The target is subunit IIA of a PTS sugar transporter from Anaerolineae, possibly a single domain of the protein. Such subunits relay a phosphoryl group during bacterial sugar uptake.

Target sequence: MLELRDVINENMILLDLKIEKKEEVIEILVDLLGQNEKLTSKALFLKSVYDREELLSTYCGSDIAIPHGISKAVKEPAVCFARTNEISWSGPEEKVHFVFLLAVPDSKNDKDPQHLKLLSSIATLILEEQVREIWERATNKKQILESLELAVKNL

Starting binder, an 85-residue minibinder: MKKKKEEIEEFKKFFKEMFKEYQDFFSDPDLNEENDEEFDEFLEELASDYGYDFKKFIKSEDNLGYLFLVKLDFLIFLKRKKKKQ

The site spans strand residues of the target (His68, Ile70, Leu102, Val104), a helical stretch from Pro113 to Leu127, and loop residues including Leu55 to Ser62. The binder meets it mainly through helix 4, with helices 1 and 2 contributing. All structures and effects on binding here are model predictions, untested by experiment. Each variant makes replacements in the template, the best binder so far, and is compared with it.

## Variant 1: Tyr66Phe, Arg80Ser

In helix 4, Tyr66 lies against target Ile70 and hydrogen-bonds to Asp106. Arg80 bonds to the backbone of target Tyr59 and forms a salt bridge with Glu94.

The variant ranks far worse and is dropped. Phe66 only grazes Ile70, and Ser80 has no stable partner. Phenylalanine lacks the hydroxyl and serine the reach, so either loss could be responsible.

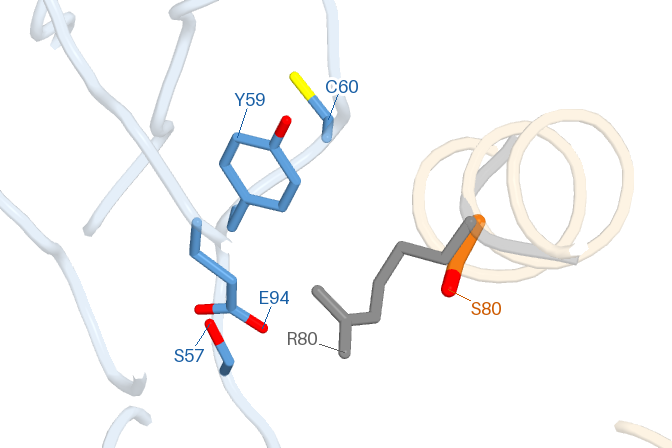
Arg80Ser beside target Tyr59 and Glu94, with the old side chain gray, the new one orange and target residues blue. The close-ups each come from a single predicted structure, whose polar contacts are dashed; the text goes by what most predictions agree on, which may be fewer bonds.

## Variant 2: Phe25Tyr, Tyr50Lys, Leu69Ser, Arg80Gln

Phe25, in helix 1, touches target Pro113, Leu116 and Lys117. Tyr50, in helix 2, covers target Leu55 and Leu56. Leu69, in helix 4, rests on target His68, Ile70 and Val104, while Arg80 holds Tyr59 and Glu94.

Together these rank far worse, so the template stays. Tyr25 keeps Pro113, Lys50 disengages and Gln80 skims Tyr59. Ser69 hydrogen-bonds to target Arg52 and His68, but this probably cannot repay the lost nonpolar contact.

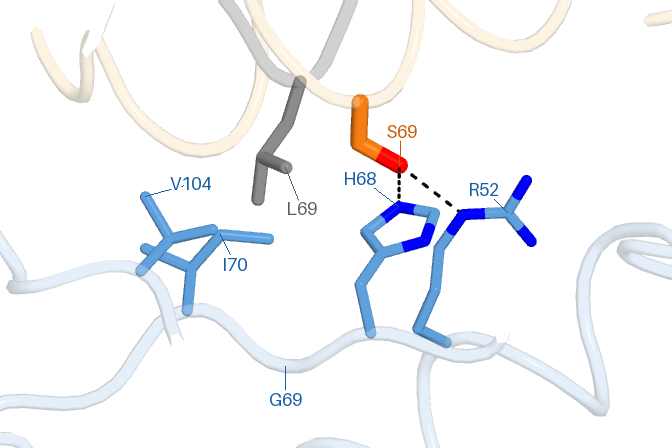
Leu69Ser among target Arg52, His68, Ile70 and Val104.

## Variant 3: Phe25Tyr, Leu64Pro, Tyr66His, Leu75Asp

Phe25 and Leu64 both touch target Pro113. Tyr66 contacts target Ile70 and Asp106, and Leu75, further along helix 4, meets target Leu127.

This design ranks better and becomes the template. Tyr25 gains a backbone-to-backbone hydrogen bond with target Lys117, Pro64 settles against Leu116, and His66 preserves the Asp106 bond. Asp75 hardly reaches Leu127, and binder Lys71 loses its bond to target Ser120, but binder Ser27 now bonds to Ser120 and Ser121. Closer seating along the target helix may explain the gain, though no replacement is isolated.

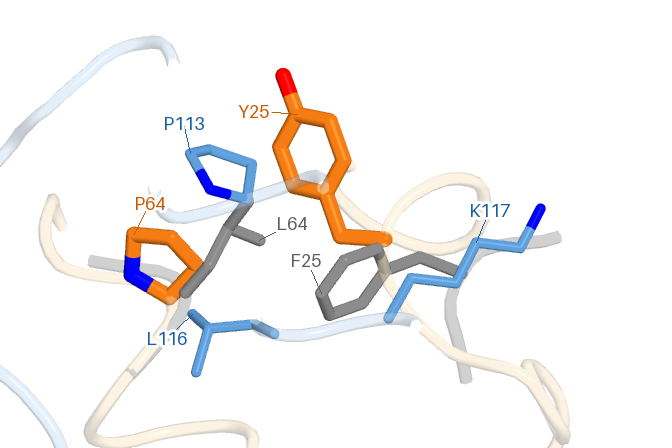
Phe25Tyr and Leu64Pro beside target Pro113, Leu116 and Lys117.

## Variant 4: Leu46Phe, Phe68Ala

Leu46, in helix 2, contacts target Leu56. Phe68, in helix 4, sits among target Leu102, Val104, Leu116, Leu119 and Ser120.

The pair ranks far worse and is discarded, with no reliable binding arrangement predicted. Alanine would leave that largely hydrophobic pocket empty, although crowding by Phe46 may also contribute.

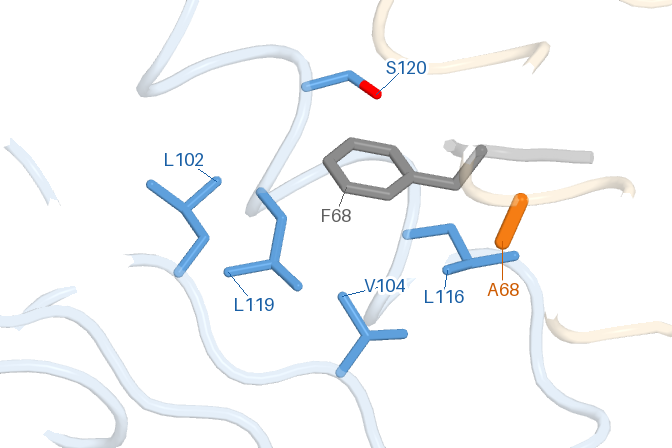
Phe68Ala amid target Leu102, Val104, Leu116, Leu119 and Ser120.

## Variant 5: Ser27Asn, Asp28Phe

Both positions lie in the loop after helix 1. Ser27 hydrogen-bonds to target Ser120 and Ser121, while Asp28 only brushes Ser120.

The result ranks better, and both replacements enter the template. Asn27 bonds through its backbone to target Ser120 and Thr124, also bonds to Ser121 and the Asn154 backbone, and touches Leu155. Phe28 lies against Ser120, and binder Pro29 meets Thr124. The longer amide and the ring plausibly extend the interface together.

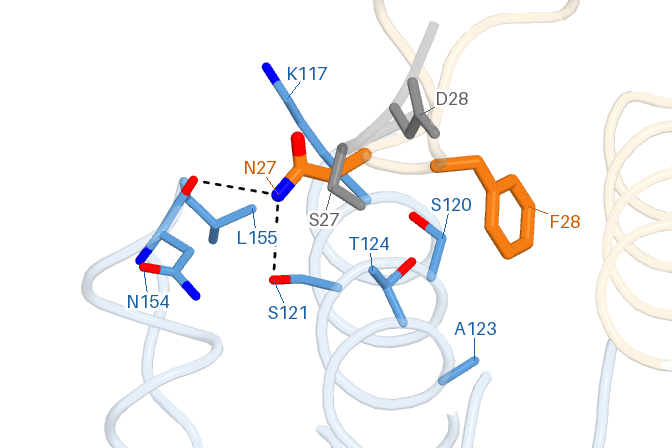
Ser27Asn and Asp28Phe near target Ser120, Ser121, Thr124, Asn154 and Leu155.

## Variant 6: Asp49Lys, Arg80Gln

Asp49, in helix 2, has no lasting target contact. Arg80 engages target Tyr59 and Glu94.

The ranking is essentially unchanged, and the template is retained. Lys49 is also unengaged. Gln80 gives up the salt bridge but bonds to the backbone of target Ser57 and Tyr59, suggesting that a long hydrogen-bond donor can serve without a charge.

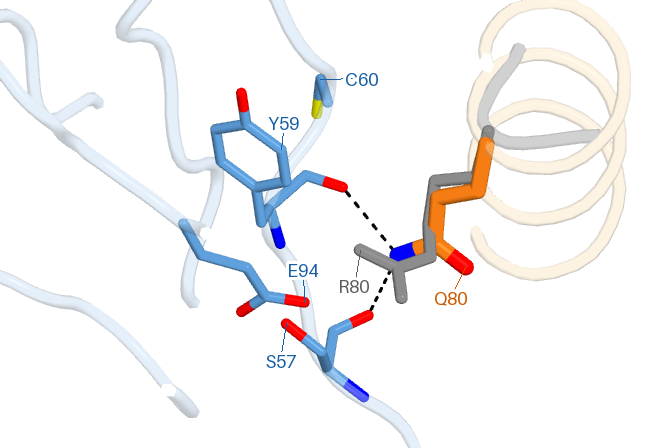
Arg80Gln beside target Ser57, Tyr59 and Glu94.

## Variant 7: Asp49Lys, Leu69Pro

Asp49 has no stable partner, whereas Leu69 covers target His68, Ile70 and Val104.

This combination ranks far worse and is set aside. Pro69 loses Val104, and binder Asn27 releases target Asn154 and Leu155. Since Asp49Lys was tolerated in variant 6, proline is the likely cause: it is shorter and disrupts helical hydrogen bonding.

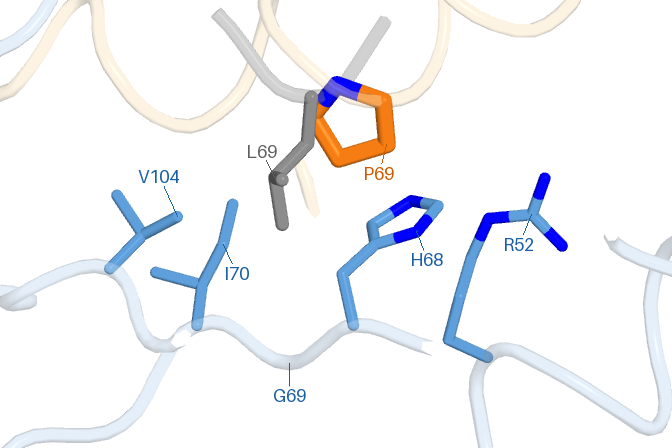
Leu69Pro facing target His68, Ile70 and Val104.

## Variant 8: Asp24Leu, Tyr25Ala

In helix 1, Asp24 grazes target Lys117. Tyr25 rests on target Pro113 and bonds to the Lys117 backbone.

The design ranks far worse, leaving the template in place. Leu24 gains contact with Lys117, but Ala25 retains only glancing contacts, and binder Asn27 loses its bonds to target Ser120 and Ser121. The ring at 25 may position the following loop.

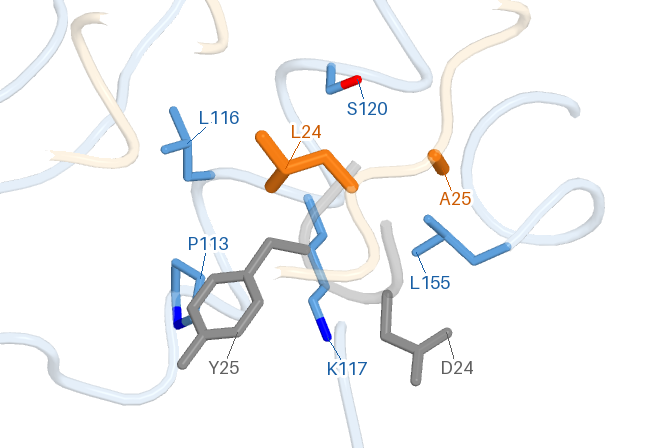
Tyr25Ala and Asp24Leu near target Pro113 and Lys117, with the old binder laid onto the new pose.

## Variant 9: Gly65Asp, Arg80Gln

Gly65, in helix 4, lightly touches target Ile70, Val104, Pro105 and Leu116. Arg80 holds target Tyr59 and Glu94.

This variant ranks worse and is not kept. Gln80 bonds as in variant 6, which points to Asp65. Despite hydrogen bonds to target Ser107 and His115, its carboxylate sits against nonpolar Val104 and near negative Asp106, probably an unfavorable setting.

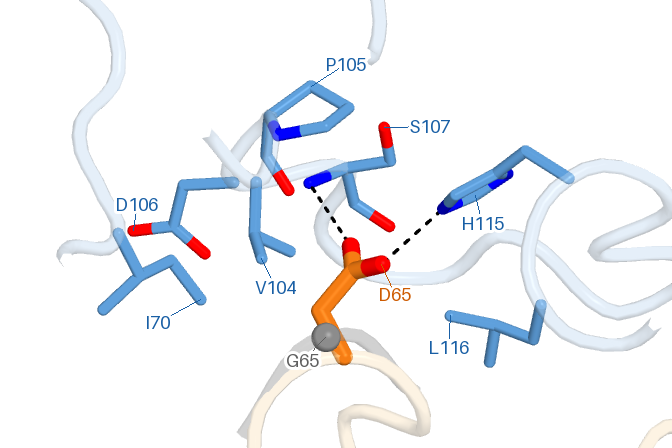
Gly65Asp among target Val104, Asp106, Ser107 and His115.

## Variant 10: Phe26Met, Asn27Asp

Loop residue Phe26 skims target Lys117 and Ser120. Asn27 bonds to target Ser120, Ser121, Thr124 and Asn154.

These replacements rank far worse and are dropped. Neither new residue holds the target, and binder residues 25, 28 and 29 lose contacts too. Aspartate cannot donate hydrogen bonds as an amide does, though losing Phe26 might also reshape the loop.

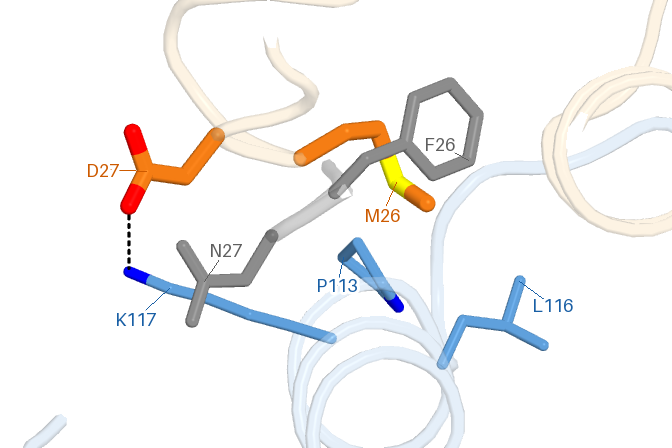
Asn27Asp and Phe26Met with target Pro113, Leu116 and Lys117, the old binder laid onto the new pose.

## Variant 11: Phe42Leu, Asp73Ala

Phe42, in helix 2, touches target Leu56. Asp73, in helix 4, forms a salt bridge with target Arg52 and a hydrogen bond with His68.

The variant ranks far worse and is rejected; the model cannot place it with confidence. Alanine can make neither polar interaction, a plausible cause that cannot be separated from Phe42Leu.

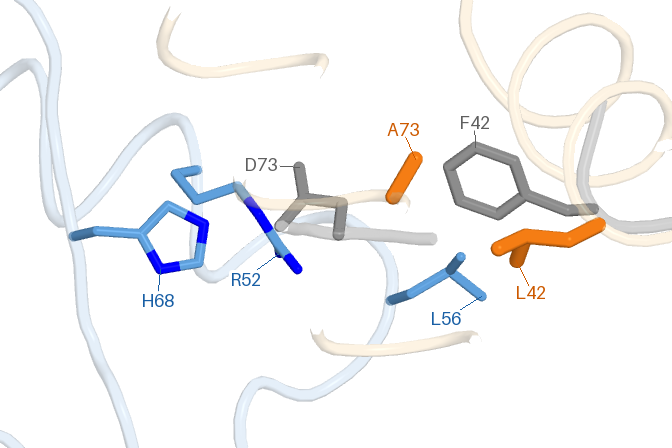
Asp73Ala and Phe42Leu with target Arg52, Leu56 and His68, the variant laid onto the earlier design's pose.

## Variant 12: Phe26Gln, Asp62Gly

Both loop residues make only marginal contact, Phe26 with target Lys117 and Ser120, and Asp62 with target Lys108.

The pair ranks far worse, and the template stands. Gln26 grazes Ser120 and Gly62 touches nothing steadily, changes too small to explain the result. Binder Asn27 again loses its bonds to target Ser120 and Ser121, so Phe26 may support the loop indirectly.

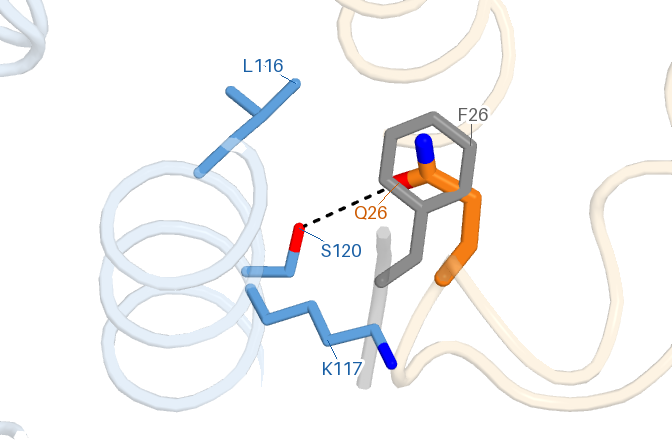
Phe26Gln near target Leu116, Lys117 and Ser120.

## Variant 13: Glu45Val, Tyr50Ile, Gly65Ile, Phe68Ser

In helix 2, Glu45 touches target Leu56, and Tyr50 covers Leu55 and Leu56. Gly65 lies close to target Val104, and Phe68 fills the hydrophobic pocket.

The set ranks far worse and is discarded. Val45 keeps Leu56, but Ile50 and Ile65 find no stable partners, and Ser68 retains only target Leu116. A small polar residue in the pocket is a likely contributor.

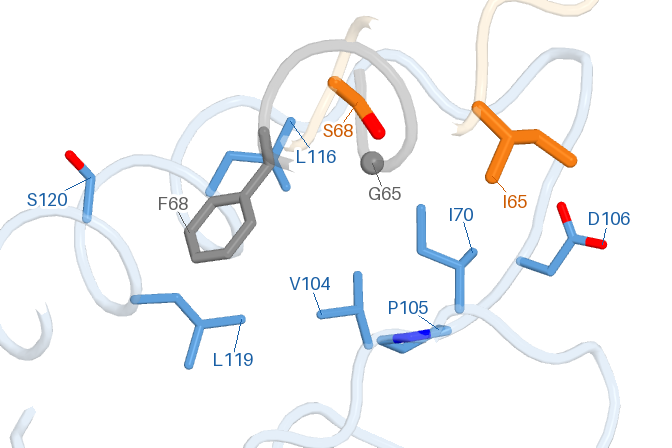
Phe68Ser and Gly65Ile near target Val104, Leu116, Leu119 and Ser120.

## Variant 14: Tyr50Arg, Phe68Leu, Leu69Lys, Leu72Phe

Tyr50 covers target Leu55 and Leu56, and Phe68 occupies the pocket. Leu69 and Leu72, also in helix 4, both contact target His68.

This design ranks far worse, yields no dependable pose and is dropped. Two charges now replace residues that faced nonpolar surface, and two other side chains change size, so the blame cannot be apportioned.

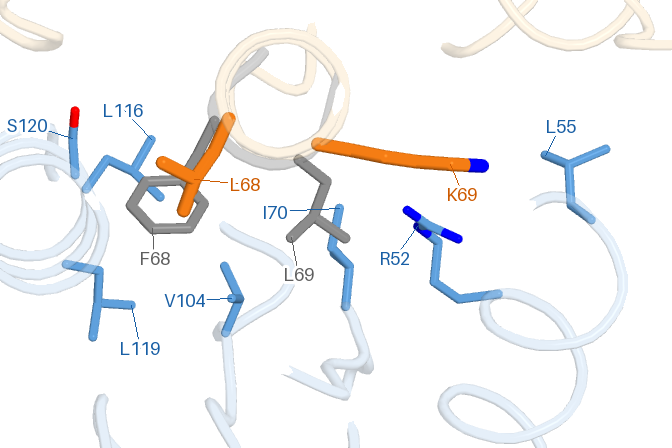
Phe68Leu and Leu69Lys with target Arg52, Ile70, Val104 and Leu116.

## Variant 15: Glu45Ala, Ile76Arg

Glu45 touches target Leu56. Ile76, in helix 4, nestles against target Thr58 and Cys60.

The template stays, as the variant ranks far worse and its placement is uncertain. A long, charged arginine may not fit where compact isoleucine sat, though Glu45Ala could contribute.

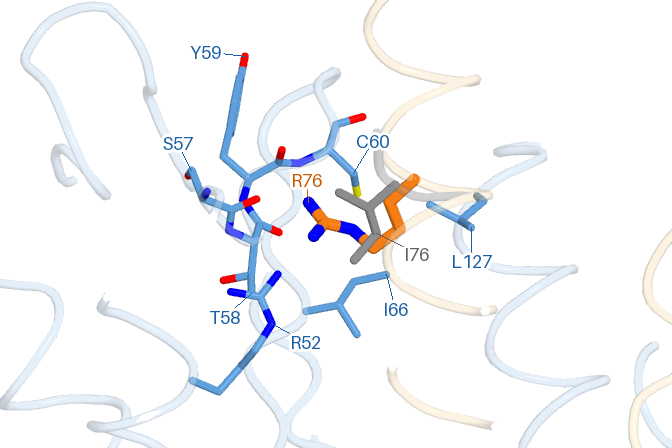
Ile76Arg near target Thr58 and Cys60, with the variant laid onto the earlier design's pose.

## Variant 16: Phe28Gln, Pro64Val, Gly65Phe, Phe68Met

Phe28 contacts target Ser120, Pro64 meets target Leu116, Gly65 skims target Val104 and Pro105, and Phe68 fills the pocket.

The combination ranks far worse and is not adopted. Gln28 bonds to target Thr124, Val64 keeps Leu116, and Phe65 presses against Val104, Pro105 and Leu116. Met68, however, loses target Leu102 and Val104, so the added surface apparently fails to offset a less well filled pocket.

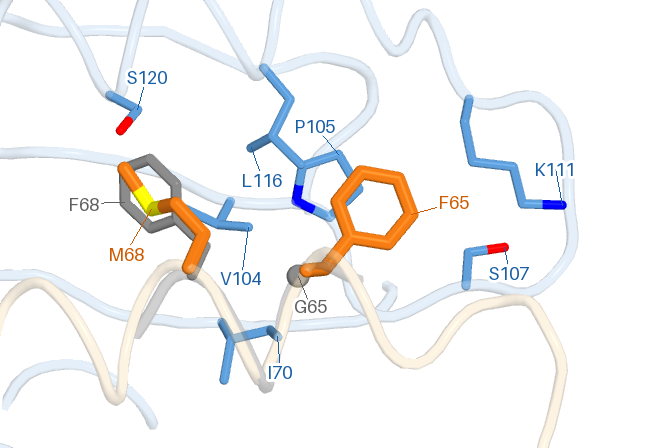
Phe68Met and Gly65Phe among target Val104, Pro105, Leu116 and Ser120.

## Variant 17: Asp24Phe, Tyr50Ile

Asp24 brushes target Lys117, while Tyr50 lies across target Leu55 and Leu56.

The variant ranks worse and is set aside. Phe24 remains marginal, Ile50 loses both leucines, and binder Glu45 slips off Leu56. Hydrophobicity alone seems insufficient at 50, where the ring's reach probably matters.

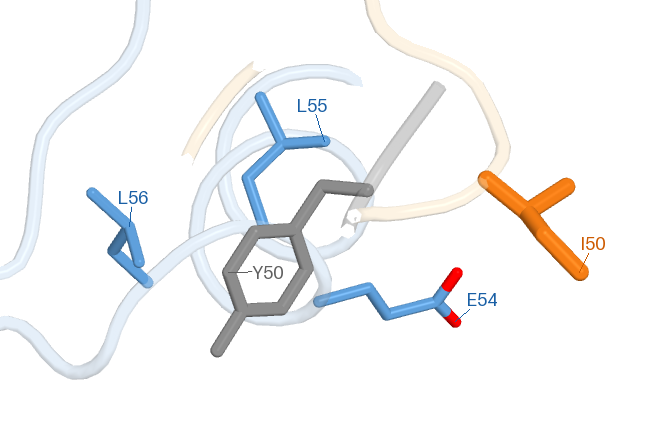
Tyr50Ile beside target Glu54, Leu55 and Leu56.

## Variant 18: Tyr25Phe, Ile76Tyr

Tyr25 contacts target Pro113 and Lys117, and Ile76 sits against target Thr58 and Cys60.

This pair ranks far worse and is dropped, with no trustworthy pose. The starting design accommodated Phe25, so suspicion falls on Tyr76, which, like arginine, may be too bulky.

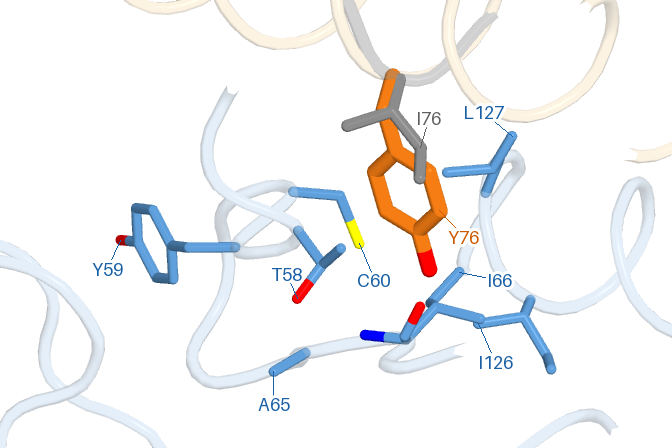
Ile76Tyr near target Thr58, Tyr59 and Cys60, with the variant laid onto the earlier design's pose.

## Variant 19: Phe28Gln, Leu69Thr, Arg80Asp, Lys83Gln

Phe28 touches target Ser120, Leu69 covers target His68, Ile70 and Val104, and Arg80 holds target Tyr59 and Glu94. Lys83, late in helix 4, grazes target Gly61 and Ser62.

The design ranks far worse and is not kept. Gln28, Thr69 and Gln83 make only faint contacts, and Asp80 makes no stable one. Threonine is probably too short, and aspartate may be repelled by Glu94.

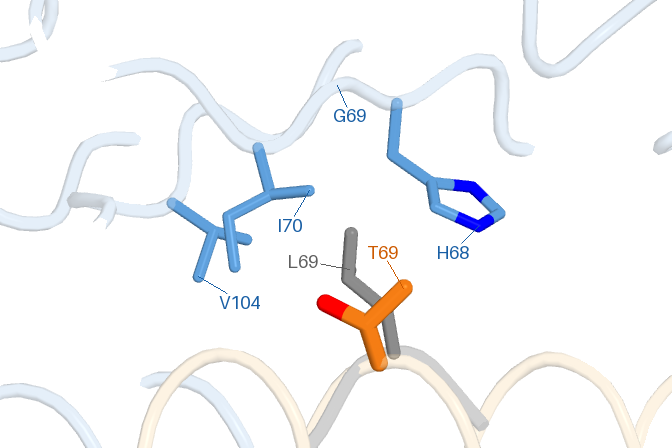
Leu69Thr facing target His68, Ile70 and Val104.

## The resulting design

The best design is variant 5, carrying Phe25Tyr, Ser27Asn, Asp28Phe, Leu64Pro, Tyr66His and Leu75Asp. It ranks far better than the start, and its interface is predicted with confidence.

Final sequence: MKKKKEEIEEFKKFFKEMFKEYQDYFNFPDLNEENDEEFDEFLEELASDYGYDFKKFIKSEDNPGHLFLVKLDFDIFLKRKKKKQ

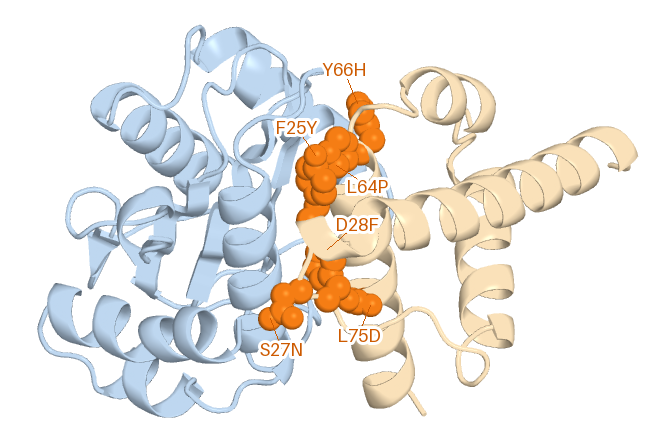
The final complex, with the target pale blue, the binder pale orange and side chains that differ from the start as orange spheres.

Since replacements came in groups, preferences at single positions are inferences. In binder helix 4, the predictions favor phenylalanine at 68 for the hydrophobic pocket, leucine at 69 over the target's strands, glycine at 65 and compact isoleucine at 76. Around these they favor matched polar groups: a hydrogen-bond donor at 66 for target Asp106, aspartate at 73 for target Arg52 and His68, and arginine or glutamine at 80 for the target's Tyr59 backbone.

On the flanks, they favor a ring at binder position 50 over target Leu55 and Leu56, and aromatic residues at 25, 26 and 28 around Asn27, whose hydrogen bonds follow the target helix. They disfavor shrinking the hydrophobic anchors, proline at 69, bulk at 76 and aspartate at 27, 65 or 80.